Researcher: The target is a DUF1027 domain-containing protein from Clostridium sp.

Target sequence: MKDIIVLNDKKYKIIDNYGNCIKIEEIESFLTSYFDIYDYICGDYAYDRLRLKGFCDKENKNLNKINDIKGYEKYISDLCSYKCKHFLLKKEKTK

Starting minibinder sequence: SLDKLAEELTKEMMKVIKSKDLEKDLEKVIDSFAKRKGLGVSKKDIKGIAKSIAKLVKKYDVTDEDELKQLVYHFAAPIFNSVLKANQ

Modeller: The structures and binding outcomes here are all computer predictions, not measurements.

Researcher: What happens with the binder changes D to Q at position 45, in helix 3, and Q to H at position 70, in helix 4?

Modeller: Predicted affinity falls sharply, so the starting design remains our reference, the best so far. D45 forms a salt bridge with target R49, and Q70 hydrogen-bonds to target Y38 and N67. The variant cannot be placed reliably on the target, and neither change can be singled out.

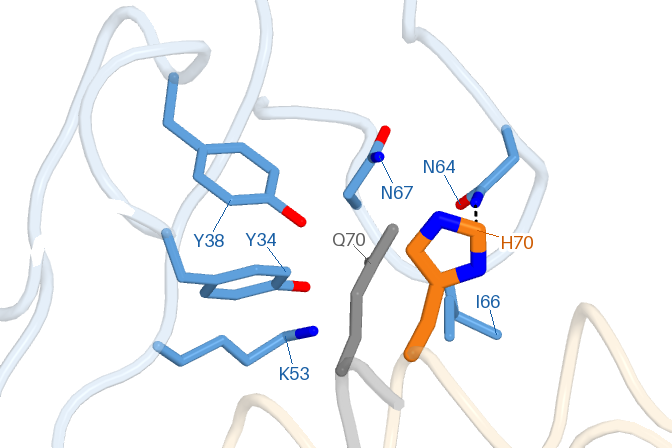
Q to H at position 70 near target Y38, I66 and N67, with the old side chain gray, the new one orange and target residues blue. Here and below, any dashes link polar atoms that lie close in one sampled model; the text goes by what most predictions agree on, which may be fewer bonds.

Researcher: What about K to D at position 69 with H to Y at position 74, both in helix 4?

Modeller: Predicted affinity is about the same, and the reference stays. D69 mostly gives up the lysine's packing against target Y34. Y74 keeps the histidine's hydrogen bond to target D44 and trades one with target Y75 for one with R51, suggesting that another polar ring can fit here.

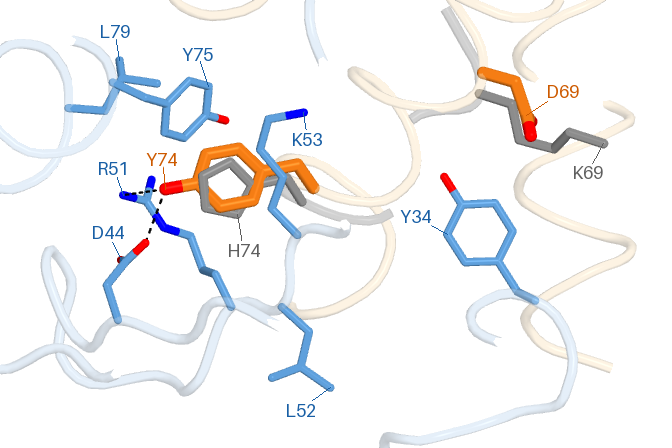
H to Y at position 74 and K to D at position 69, with target Y34, D44, R51 and Y75.

Researcher: And V to A at loop position 62, with Q to I at position 70?

Modeller: The pair is computed to be neutral and is not kept. A62 settles against target I66, which valine only grazes. Isoleucine cannot make the glutamine's hydrogen bonds but packs against target K53, I66 and N67, which may compensate.

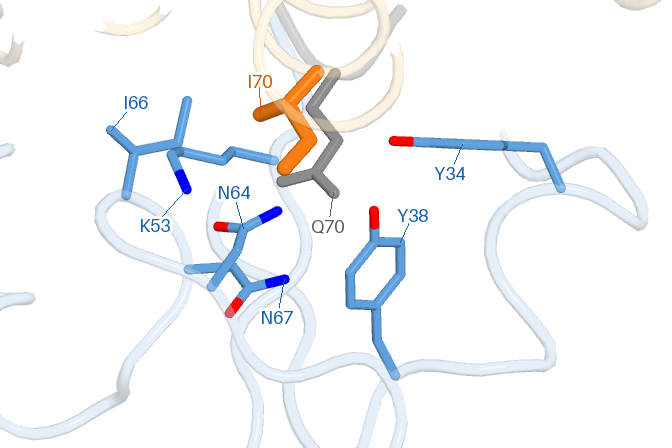
Q to I at position 70, with target Y38, K53, I66 and N67.

Researcher: How about L to N at position 2, in helix 1, with D to Y at position 45?

Modeller: This variant is predicted to bind more weakly and is dropped. Position 2 loses its faint contact with target S29, F30 and T32. Y45 rests against target R49 but cannot pair with its charge, a plausible cost. Hydrogen bonds from binder D3 to target T32 and binder H74 to target D44 also disappear.

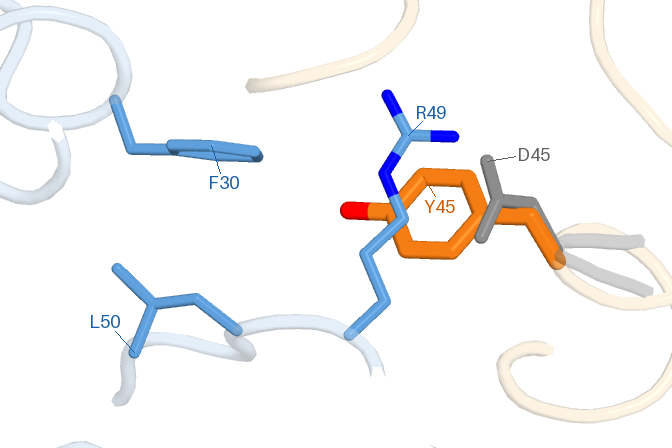
D to Y at position 45 near target F30, R49 and L50, with the old binder laid onto the new pose.

Researcher: What does L to K at position 56, in helix 3, do alone?

Modeller: It leaves predicted affinity essentially unchanged, so leucine stays. Lysine loses the packing against target Y75, binder F75 loses target R51 and L79, and binder H74 loses its bond to target D44. The contacts do not explain why this is tolerated.

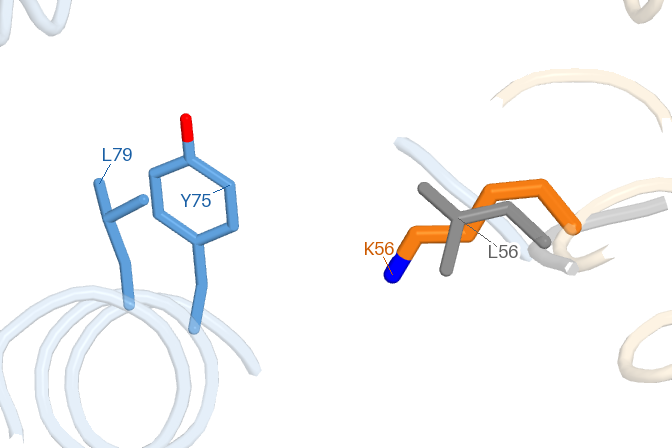
L to K at position 56, with target Y75 and L79.

Researcher: And D to M at position 45, with E to Y at position 67 in helix 4?

Modeller: Together they are predicted to destabilize the complex greatly, and neither is kept. They remove the acids that pair with target R49 and K65, and no dependable binding arrangement emerges. Losing both salt bridges is a likely cause.

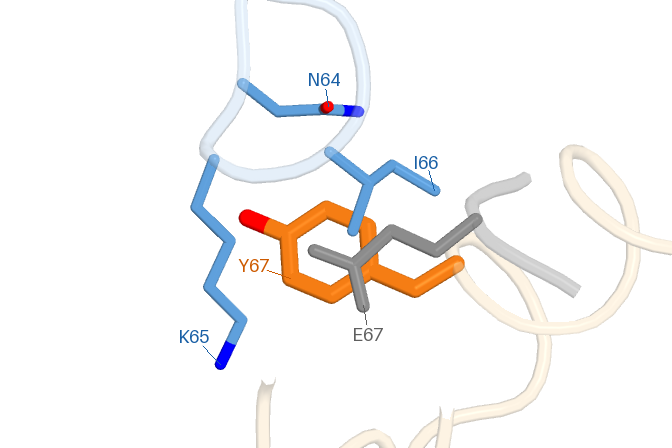
E to Y at position 67, with target N64, K65 and I66.

Researcher: What about K to Q at position 69 and Y to M at position 73, along helix 4?

Modeller: Predicted affinity rises, and this becomes the reference. Position 69 still lies against target Y34, and position 73 against target Y34 and F35. Flexible methionine may fit those rings better, but the unchanged contacts do not show which change helps.

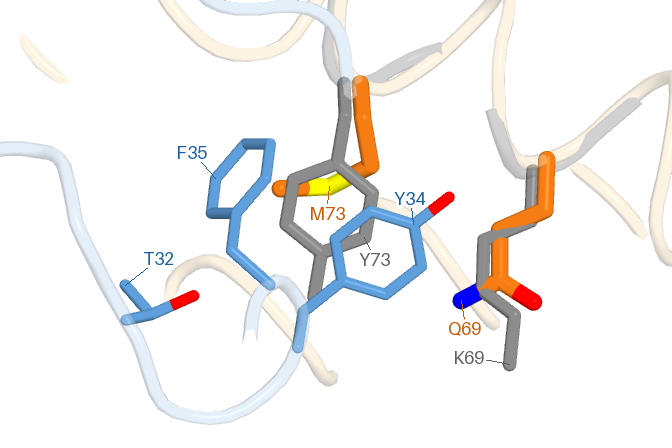
Y to M at position 73 and K to Q at position 69, with target T32, Y34 and F35.

Researcher: In the same helix, what about L to F at position 71 with N to P at position 81?

Modeller: The combination is computed to be unfavorable, so the reference holds. F71 meets target I66 as leucine does, while P81 loses the asparagine's contact with target F30. Proline lacks a backbone hydrogen-bond donor and may distort the helix, though the bulkier F71 could also contribute.

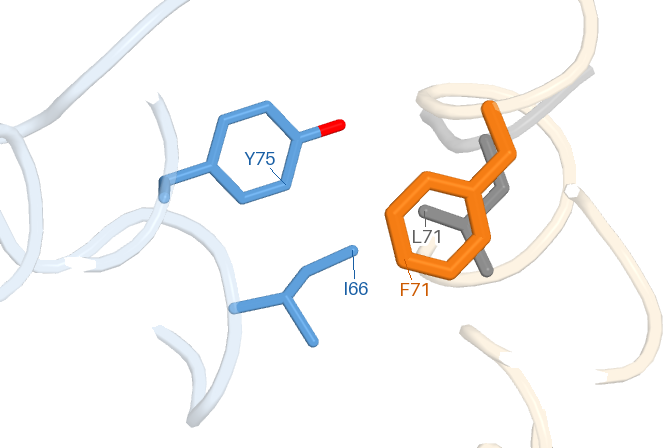
L to F at position 71, with target I66 and Y75.

Researcher: And E to I at position 67 by itself?

Modeller: Predicted affinity is lower, and glutamate stays. Isoleucine packs along target N64, K65 and I66 but forfeits both the salt bridge to K65 and a hydrogen bond to its backbone. In this pose, nonpolar contact seems a poor substitute.

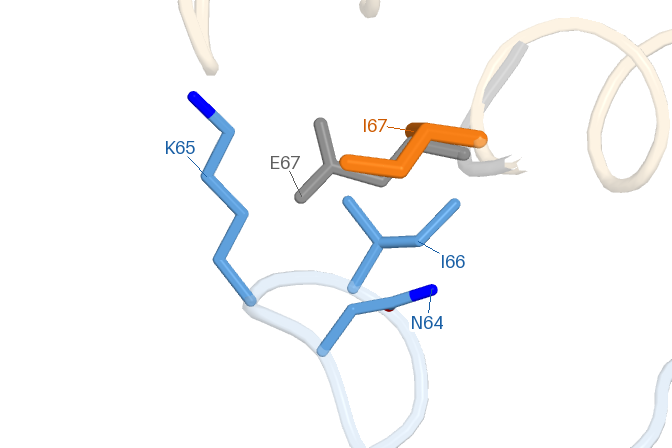
E to I at position 67, with target N64, K65 and I66.

Researcher: What comes of L to K at position 71 and P to Q at position 78, both in helix 4?

Modeller: The variant is predicted to bind far more weakly and is discarded. In the reference, L71 contacts target I66 and P78 contacts target R51. The new contacts are too uncertain to read. A charge beside nonpolar I66 could be costly, but its effect is not separated from that of replacing proline.

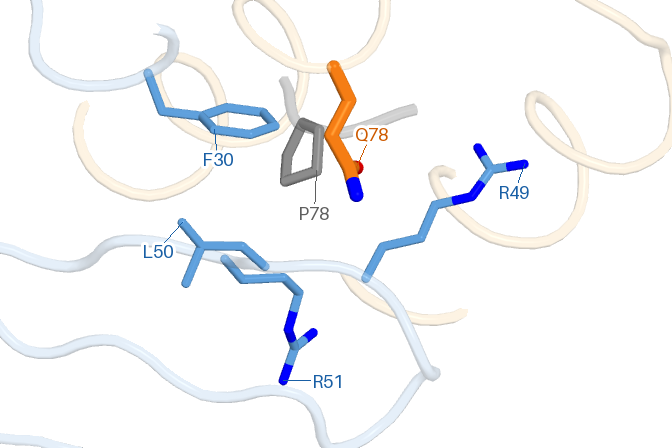
P to Q at position 78, with target F30, R49, L50 and R51.

Researcher: How about H to K at position 74, with S to A at position 82 farther along that helix?

Modeller: Predicted affinity falls steeply, leaving the reference in place. Position 82 only brushes target R49 either way. K74 forms a salt bridge with target D44, but it brings positive charge close to target R51 and loses the histidine's packing against target K53. Repulsion and loss of the ring may outweigh the new bridge.

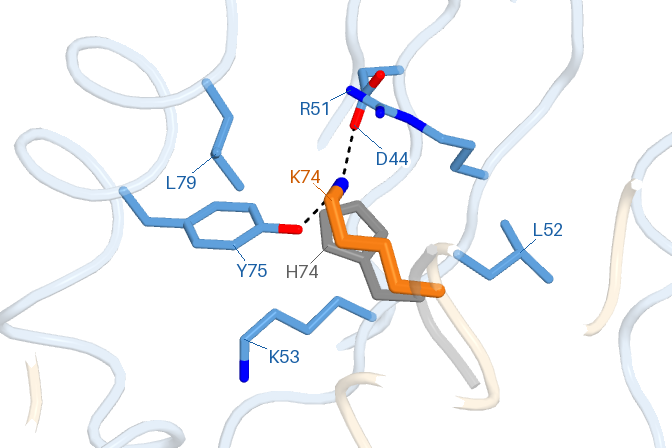
H to K at position 74, with target D44, R51, K53 and Y75.

Researcher: And D to E at position 64, in the loop before helix 4?

Modeller: This is predicted to stabilize the complex and is carried forward. Neither acid contacts the target consistently, but hydrogen bonds appear from binder Y60 to target D78 and from binder D66 and Q70 to target N64. The effect may be indirect, through the way the loop sits.

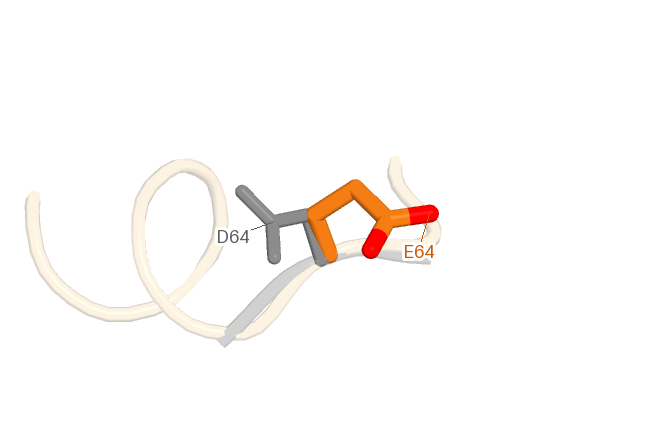
D to E at position 64, with no target residue near enough to be drawn.

Researcher: What about V to Q at position 62 with H to E at position 74?

Modeller: Predicted affinity is lower, so both are set aside. Position 62 still only skims target K65. E74 gives up the histidine's bonds to target D44 and Y75, forming a salt bridge with target K53 and hydrogen bonds to Y38 and the G54 backbone. The binder shifts, and its D3 loses target T32. The acid may favor different partners at the expense of the overall fit.

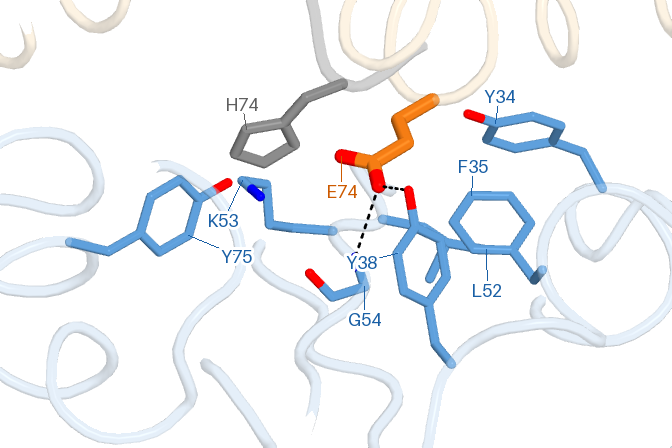
H to E at position 74, with target Y34, F35, Y38, K53 and G54.

Researcher: And L to M at position 56 with N to H at position 81?

Modeller: This variant is predicted to bind more tightly and becomes the reference. M56 keeps target Y75 and also reaches D78. H81 keeps target F30, adds packing against R49 and hydrogen-bonds to the L50 backbone. Both extend an existing contact, so either could supply the gain.

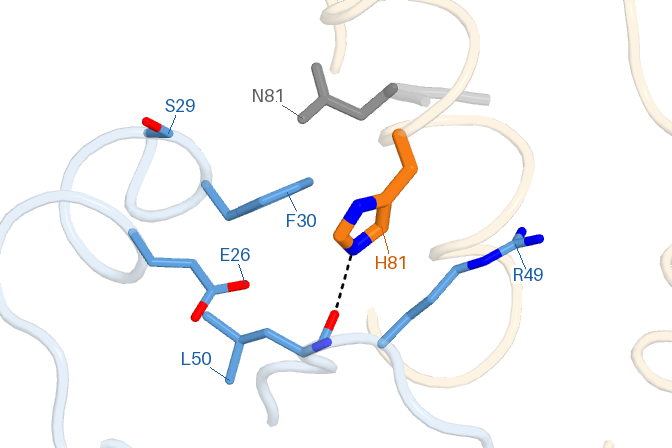
N to H at position 81, with target F30, R49 and L50.

Researcher: What does A to E at position 77, in helix 4, do?

Modeller: It is computed to be unfavorable, and alanine stays. A77 sits against target R51, whereas glutamate forms no salt bridge with that arginine and merely grazes target F30. Binder H74 also loses target L52. The space may suit only a small side chain.

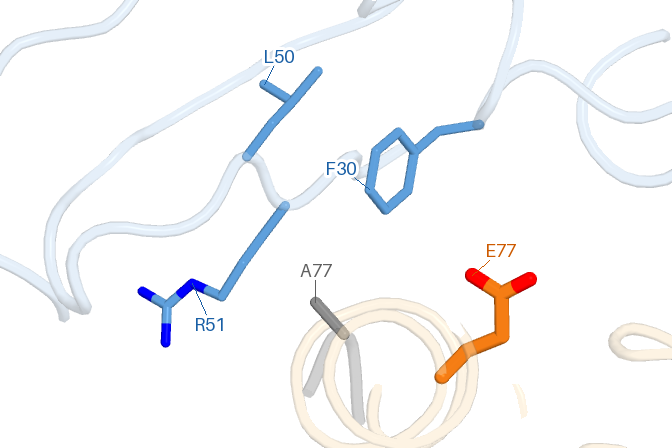
A to E at position 77, with target F30, L50 and R51.

Researcher: How about Y to W at position 60, in helix 3, with L to I at position 71?

Modeller: Predicted affinity falls, and the reference stands. W60 retains the tyrosine's contacts with target I66, Y75 and D78 and adds G71 and K74. Binder I71 still touches target I66. These contacts do not account for the loss, though the larger ring or isoleucine's branching near the helix backbone might strain the fit.

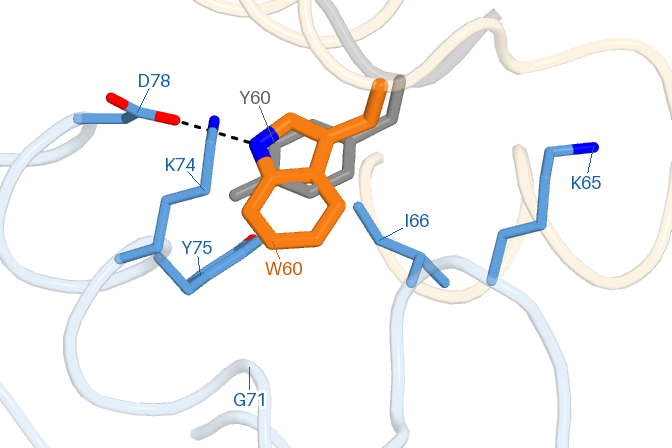
Y to W at position 60, with target I66, G71, K74, Y75 and D78.

Researcher: And D to Y at position 66 with E to Y at position 67, early in helix 4?

Modeller: Predicted affinity hardly moves, and the pair is not adopted. The hydrogen bond from position 66 to target N64 goes, and Y67 replaces the salt bridge to target K65 with packing. The binder repositions, losing its D3 contacts with target T32 while its K44 pairs with target D48. Such new contacts may offset the losses.

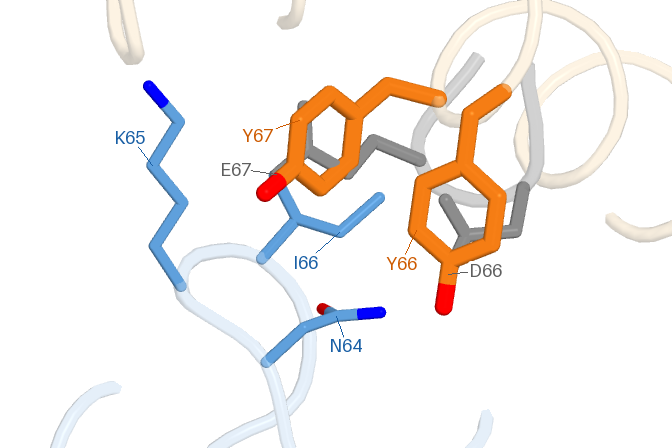
E to Y at position 67 and D to Y at position 66, with target N64, K65 and I66.

Researcher: What about Q to S at position 70 and F to L at position 75, also in helix 4?

Modeller: Predicted affinity is higher, and both are kept. S70 retains the hydrogen bond to target K53 while shedding the glutamine's contacts with Y38, I66 and N67. L75 keeps target L79 but leaves R51. Meanwhile binder M56, L71 and H81 gain packing against target L79, Y75 and L50, respectively, so smaller side chains may let their neighbors settle closer.

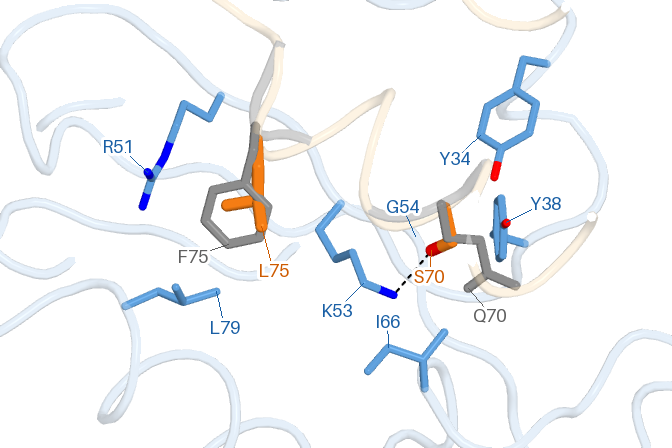
Q to S at position 70 and F to L at position 75, with target Y38, R51, K53, I66 and L79.

Researcher: Which design is best overall?

Modeller: That last variant, which is predicted to bind far more tightly than the start, with a confidently modelled interface. It carries M56, E64, Q69, S70, M73, L75 and H81.

Final sequence: SLDKLAEELTKEMMKVIKSKDLEKDLEKVIDSFAKRKGLGVSKKDIKGIAKSIAKMVKKYDVTEEDELQSLVMHLAAPIFHSVLKANQ

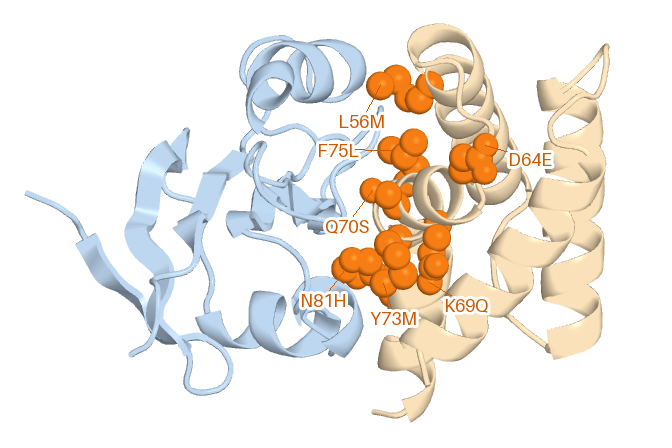
The final complex, with the target pale blue, the binder pale orange and side chains that differ from the start as orange spheres.

Researcher: So what does this target want from a binder?

Modeller: The predictions favor an interface carried by helix 4, supported by helix 3. Binder position 74 suits a polar ring, histidine or tyrosine, among target D44, R51 and Y75. Around it, largely nonpolar side chains cover the target: M73 on target Y34 and F35, Y60 and L71 on target I66 and Y75, and M56 and L75 on target L79. H81 combines packing on target F30 with a backbone hydrogen bond, while S70 and A77 stay small. Of the retained changes, only E64 is favorable in a variant of its own; the others come in pairs.

At the edges, the predictions favor binder D45, E67 and K59 opposite target R49, K65 and D78. They argue against isoleucine at binder position 67 and glutamate at 77. With less certainty, because those changes are paired, they also discourage replacing D45 or L71, putting either charge at 74, or putting proline at 81.